An exposed β-strand poses a mixed chemical problem: its backbone needs hydrogen-bond partners, its nonpolar side chains need cover, and nearby charges need water or a counter-charge. Such a site, on a metallopeptidase domain-containing protein from a Candidatus Bathyarchaeota archaeon, was the target of an 84-residue minibinder. All structures and binding outcomes described here were predicted by computation, and none was measured.

Target sequence: MNKINELDYPAELEKCEDFSDVFELVKKAVKDVLGKWRVGLMLVLADLPLSIGAYHSLGSNSIVMNRKILEAVKNSTKSKRKLNLWIFLVLLHEYLHSLGYIDEFEVKTLSIKIISEKFGKEHPLTQLALKGLTSIFSENILNKALNIKTEQPKLIKSFEKINQPYIQ

Starting binder: GYKINLSMDSDGGFAVDAIPGPEDDITPKEFYEEHRDEIVSFLREYYRFIREKGLVTPLAIAEMEVHLLAAGLTEEEFEEFLKQ

A model of the two together, with the target as the first chain:
Amino acid sequence: MNKINELDYPAELEKCEDFSDVFELVKKAVKDVLGKWRVGLMLVLADLPLSIGAYHSLGSNSIVMNRKILEAVKNSTKSKRKLNLWIFLVLLHEYLHSLGYIDEFEVKTLSIKIISEKFGKEHPLTQLALKGLTSIFSENILNKALNIKTEQPKLIKSFEKINQPYIQ
Amino acid sequence: GYKINLSMDSDGGFAVDAIPGPEDDITPKEFYEEHRDEIVSFLREYYRFIREKGLVTPLAIAEMEVHLLAAGLTEEEFEEFLKQ
Repeated sequence: MNKINELDYPAELEKCEDFSDVFELVKKAVKDVLGKWRVGLMLVLADLPLSIGAYHSLGSNSIVMNRKILEAVKNSTKSKRKLNLWIFLVLLHEYLHSLGYIDEFEVKTLSIKIISEKFGKEHPLTQLALKGLTSIFSENILNKALNIKTEQPKLIKSFEKINQPYIQ
Repeated sequence: GYKINLSMDSDGGFAVDAIPGPEDDITPKEFYEEHRDEIVSFLREYYRFIREKGLVTPLAIAEMEVHLLAAGLTEEEFEEFLKQ
């Protein structure tokens, strides 16, 4: 059996350099598996309660990621590869919410399906998805997040890749 | 087809997005190209609203810029937009 024209998702995720690269891969995966997409999403980094890793805000077109948890994960892993796994899972979760999948159990189930199909059952990302987003809130991560200085919300420019042909 | 969402709330939030139906297939590029005039007109009303209500923030300006540049405005045209 031949896998015709399939993207090598593990390799592509390792090549990602920023949030935009990871988000493009999330969108491709969701479109491939569910046939769904949307436009107009932005990413905001903001200080949220430490029980909240990220959310999609009703009445706006932003995914809001918990800046303190993100920084704590970055400082704990010291690994771009591991950080990219975490970012992919968080963005996938919120992207599915932004597509109208409201139920947390359904979003988790869809995330596992999408990731298993694109990365394989044994990939570290699939294992992370099975454990769930809250599994990354270890005492070590949360303690580090408590010590991070409060900052104002920050919009991540160049999140959705949309302007290359219109702005030259 | 799909339905473009252009909405704002009393707290100074807004949305410029689309969630297509099962058979739609439009890229971000195509979305902004097809809806340029609507998006510009909407954001002009939005900017007027937040100025009148005292809700202007650096984040709101940055969010408007992302959408207006995506819709094809140059940085110079965005600066002129802010003067109206």

In this first working design, the binder's second strand ran alongside target W37, R38 and V39. Its first helix lay against target V39 and I162, and its second covered target M42 and L155.

## Mutant 1: A15G/D24S/L69M

Binder A15, in the second strand, rested on target S60, loop residue D24 grazed target K31 and W37, and L69 had no stable contact. The predicted effect was negative. G15 only brushed target G59 and N61, S24 brushed W37, and M69 found no partner. Glycine may have loosened the strand, although the mutations were not separated.

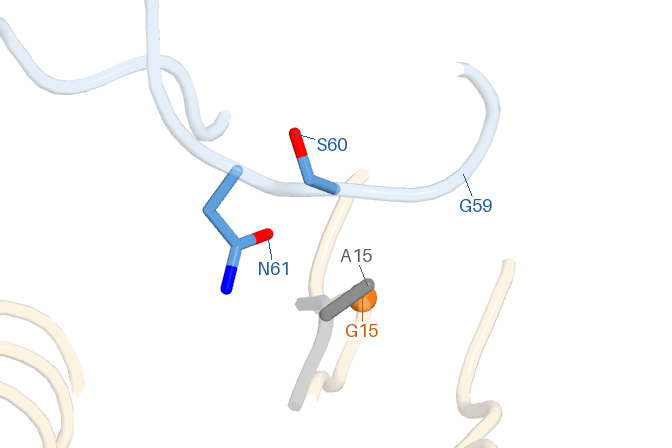
A15G near target G59, S60 and N61, with the old side chain gray, the new one orange and target residues blue. Each close-up shows one of several predicted models, with close polar atoms joined by dashes; a bond that most other predictions lack is treated as absent in the text.

## Mutant 2: K29E/E33R/A71P

Of these helical binder residues, only K29 reached the target, lightly touching I162. The predicted effect was strongly negative, and the binder could not be placed reliably. The original contacts offered little explanation, but proline lacks a backbone NH and may have distorted the end of the second helix.

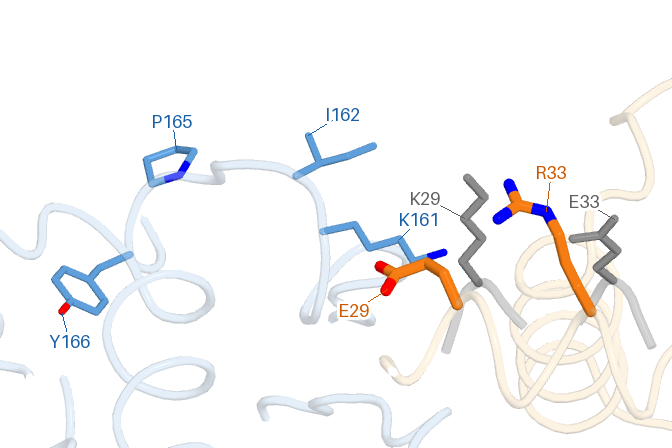
K29E/E33R with target K161, I162, P165 and Y166.

## Mutant 3: K29I/E30R/E65I

Binder K29 skimmed target I162, E30 had no lasting partner, and E65, in the second helix, skimmed target K157. A large negative effect was predicted, with no dependable binding mode. Replacing exposed charges with β-branched isoleucine could have weakened the helices.

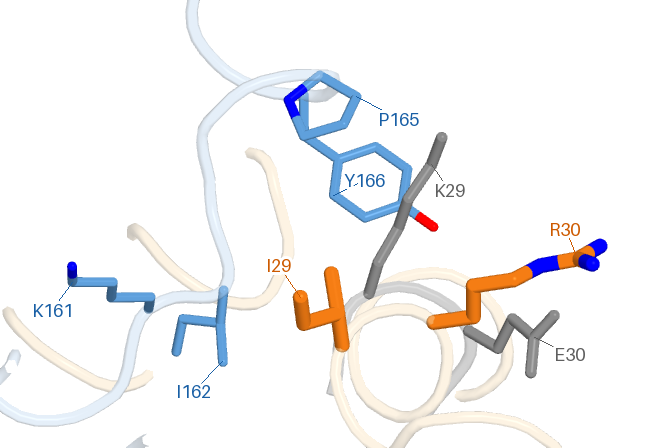
K29I/E30R superposed on the working design's pose, near target K161, I162, P165 and Y166.

## Mutant 4: A15I/A18G/A70G

Binder A15 lay on target S60, A18 made a backbone hydrogen bond with target V39, and A70, in the second helix, met target I162. The predicted effect was sharply negative, leaving the binder's position uncertain. Glycine can still form backbone hydrogen bonds, but its flexibility may have destabilized both strand and helix.

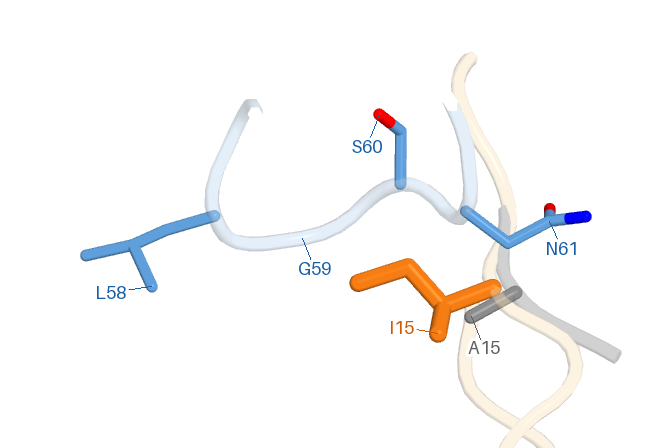
A15I superposed on the working design's pose, beside target L58, G59, S60 and N61.

## Mutant 5: G13E/F31Y/A62L

Binder G13 had no regular target contact, F31 in the first helix leaned on target V39, and A62 in the second just reached target L155. The predicted effect proved strongly negative, and no trustworthy complex emerged. A hydroxyl in a nonpolar contact, or crowding by leucine, might have been responsible.

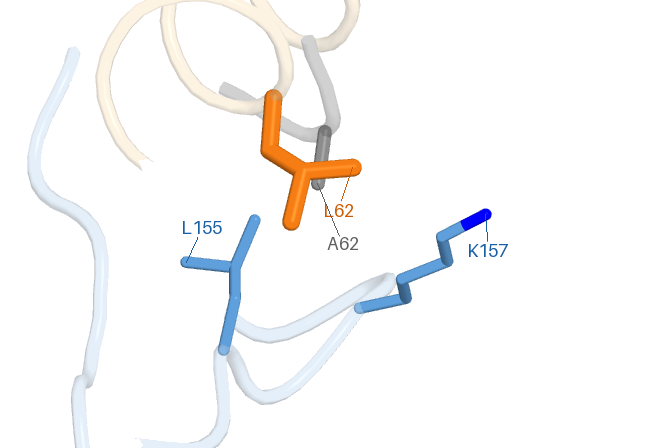
A62L beside target L155 and K157.

## Mutant 6: I19L/Y32R/E63R

Binder I19, in the strand, lay along target R38, while the helices set Y32 against target I162 and E63 against M42 and L155. The predicted effect was large and negative, with the docking unresolved. The arginines plausibly suited these nonpolar surfaces poorly, particularly with target lysines nearby.

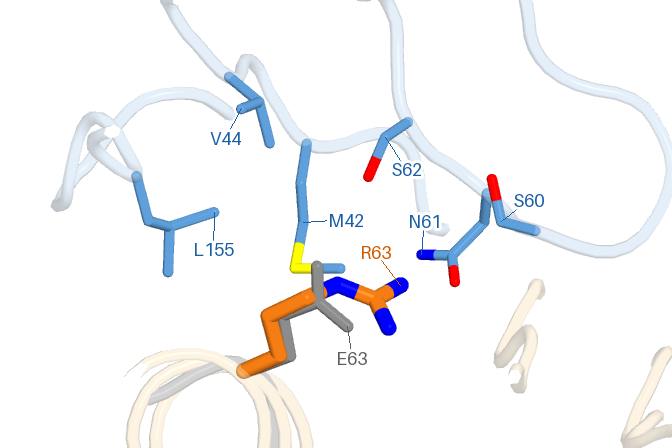
E63R superposed on the working design's pose, among target M42, V44, S62 and L155.

## Mutant 7: E63I/V66I/L69Y

In the binder's second helix, E63 covered target M42 and L155, V66 also met M42, and L69 made no persistent contact. The predicted effect was negative, and the pose was unreliable. Added hydrophobicity was evidently not enough, perhaps because the branched side chains fitted badly around M42.

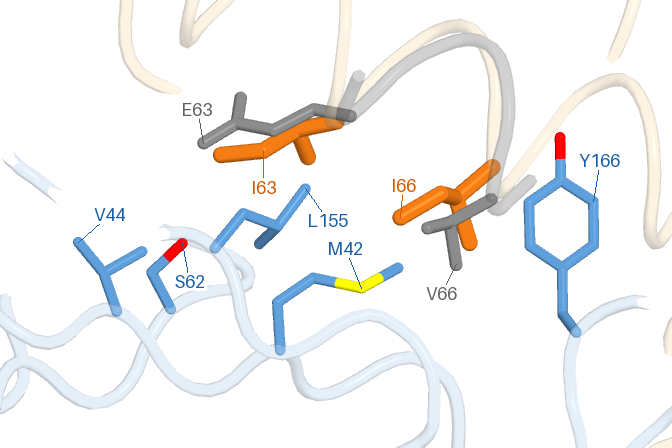
E63I/V66I with target M42, V44, S62 and L155.

## Mutant 8: Y32Q/E63D/L73Y

Binder Y32 contacted target I162, E63 contacted M42 and L155, and loop residue L73 had no fixed partner. A strongly negative effect was predicted, without a credible binding arrangement. Glutamine removed an aromatic surface and aspartate drew the charge closer to the helix, so both may have covered the target less well.

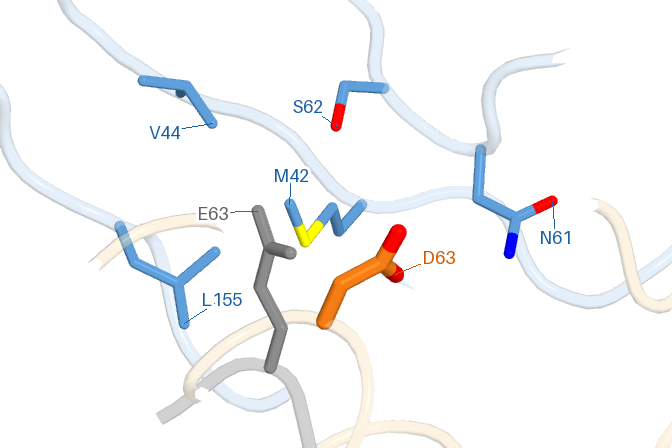
E63D near target M42, V44, N61, S62 and L155.

## Mutant 9: P28E/K29E/A62E

Binder P28, in the first helix, sat against target V39, E160 and I162, while K29 grazed I162 and A62 grazed L155. Here the predicted effect was negative. The binder shifted: E28 kept V39 and formed a salt bridge with target K27, E62 lay against L155 and K157, and E29 lost touch. Binder Y32 and A70 both left I162, a loss that probably outweighed the new ion pair.

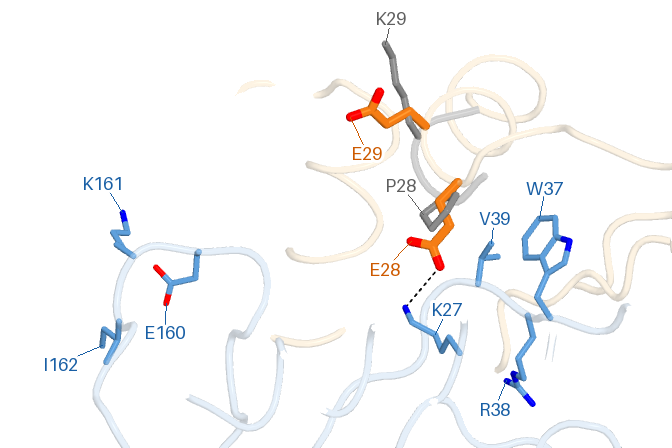
P28E/K29E with target K27, V39, E160 and I162.

## Mutant 10: P28A/E63Q/H67Q

Binder P28 touched target V39, E160 and I162, and E63 touched M42 and L155. H67, also in the second helix, rested on target G40 and hydrogen-bonded to N61. The predicted effect was strongly positive, and this became the working design.

A28 retained only I162, and Q67 merely brushed its neighbours. Q63 kept its packing and added a hydrogen bond to target S62. Binder F14 now reached target M42 and I19 reached L99, although the salt bridge from binder D25 to target K31 disappeared. A neutral amide probably suited this partly nonpolar patch better than a carboxylate, but the gain belonged to the mutations together.

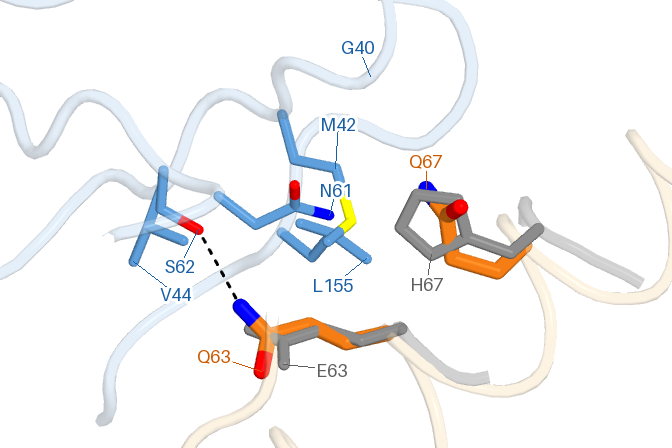
E63Q/H67Q with target G40, M42, N61, S62 and L155.

## Mutant 11: A15D/G21S/V66I

In the new working design, binder A15 lightly touched target G59 and N61, loop residue G21 skimmed W37, and V66 rested on M42. The predicted effect was heavily negative, with no reliable pose. Aspartate is a poor strand former, and V66I, also present in mutant 7, may have crowded M42.

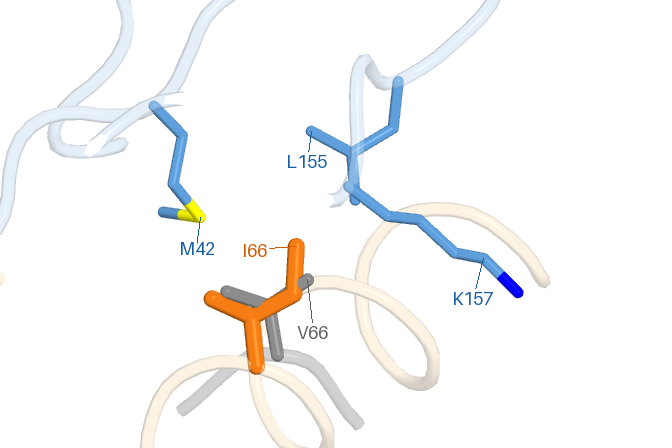
V66I beside target M42, L155 and K157.

## Mutant 12: M8F/G13K/P20F

Binder strand residues M8 and G13 had no stable target contacts, whereas P20 lay against target W37. The predicted effect was positive, and all three mutations were carried forward.

F20 formed a backbone hydrogen bond with W37 and spread over W37, R38 and V39, while binder P22 gained contact with target G35. Replacing proline supplies a backbone NH, which probably extended the strand pairing. F8 and K13 stayed clear of the target, so P20F was the likeliest contributor, though it was never tested alone.

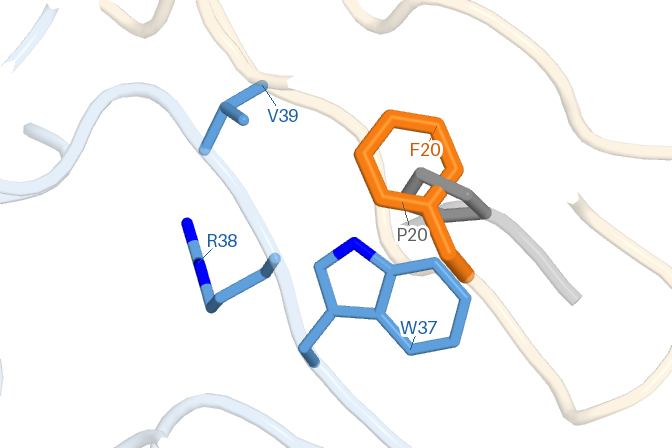
P20F against target W37, R38 and V39.

## Mutant 13: A28P/Q63E/Q67H

These mutations restored the starting residues. Binder A28 had been touching target I162, Q63 covered M42 and L155 and bonded to S62, and Q67 brushed G40 and M42. The predicted effect was negative. P28 regained V39, H67 its hydrogen bond to N61, and binder A15 its contact with S60. However, E63 lost S62 and L155, and binder A62 also left L155, suggesting that this patch mattered more than the recovered contacts.

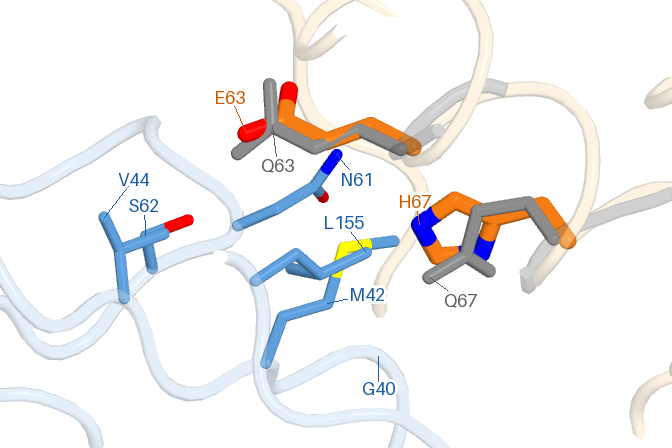
Q63E/Q67H with target G40, M42, N61, S62 and L155.

## Mutant 14: A15R/I19A/A70I

Binder A15 grazed target G59 and N61, I19 lay against R38 and L99, and A70 met I162. A large negative effect was predicted. The binder moved, leaving R15 barely in reach of G59 and neither A19 nor I70 in stable contact. Lost strand packing, or excess bulk near I162, could have displaced it.

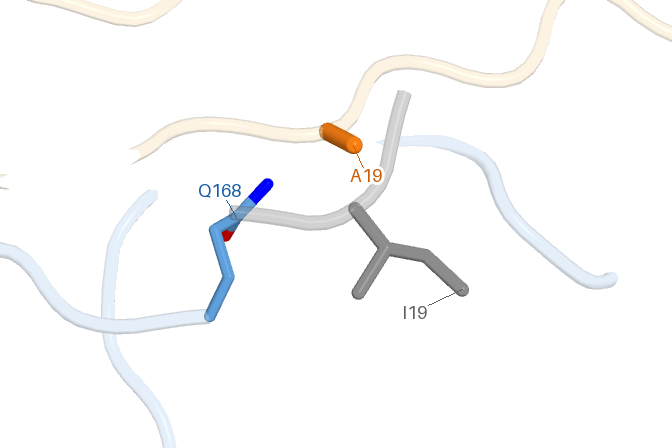
I19A with target Q168, the earlier binder superposed on the new pose.

## Mutant 15: A15F/A28W/K29D

Binder A15 skimmed target G59 and N61, A28 rested on I162, and K29 skimmed I162 and N163. The predicted effect was strongly negative. F15 lay on target G59 and S60, W28 met V39 and hydrogen-bonded to E160, and D29 only brushed N163. Neither position 28 nor binder Y32 now packed against I162, which, as in mutant 9, probably cost more than the new contacts returned.

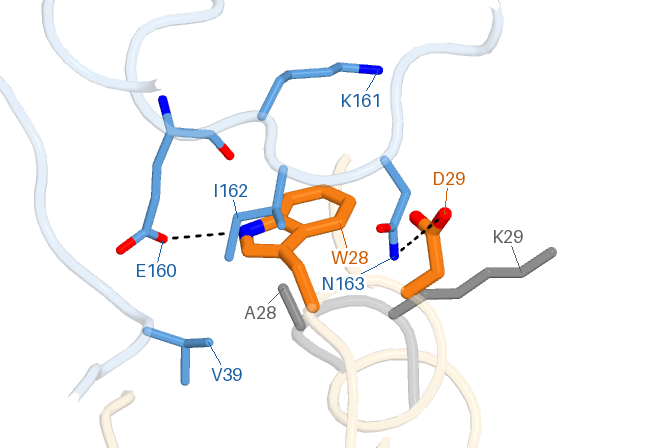
A28W/K29D with target V39, E160, I162 and N163.

## What the predictions favored

The best design was mutant 12, which carried M8F/G13K/P20F/P28A/E63Q/H67Q. Its interface was modelled with confidence, and its predicted improvement over the start was large.

Final binder: GYKINLSFDSDGKFAVDAIFGPEDDITAKEFYEEHRDEIVSFLREYYRFIREKGLVTPLAIAQMEVQLLAAGLTEEEFEEFLKQ

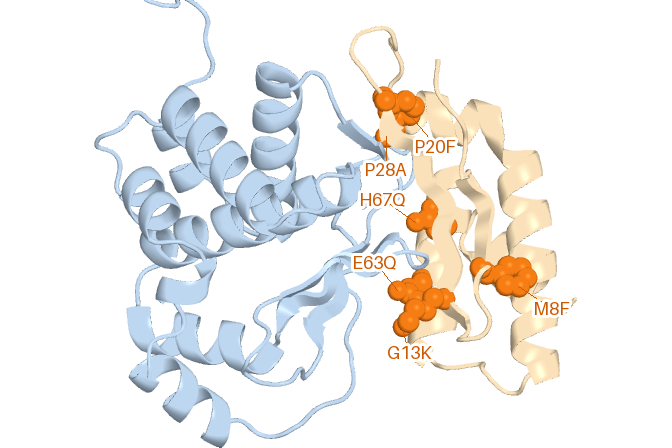
The final complex, with the target pale blue, the binder pale orange and side chains that differ from the start as orange spheres.

The predictions favored a binder strand paired with target W37 and V39 through the backbones of F20 and A18. Along that strand, an aromatic ring at 20 covered target W37 to V39, acidic D17 paired with R38, and hydrophobic I19 reached R38 and L99. Binder F31 also covered V39.

Target I162 was best served by small side chains at binder 28 and 70 and an aromatic one at 32. Target M42 and L155 took nonpolar cover from binder F14, L59, A62 and V66, together with a neutral amide at 63 that bonded to target S62. Beside them, binder E65 paired with target K157.

Because mutations came in groups, the cautions are tentative. The predictions disfavored glycine in the pairing strand, proline in the second helix, any tested replacement of binder A15, added bulk at 66, charge at 63, and new polar contacts gained at the expense of packing on target I162 or L155.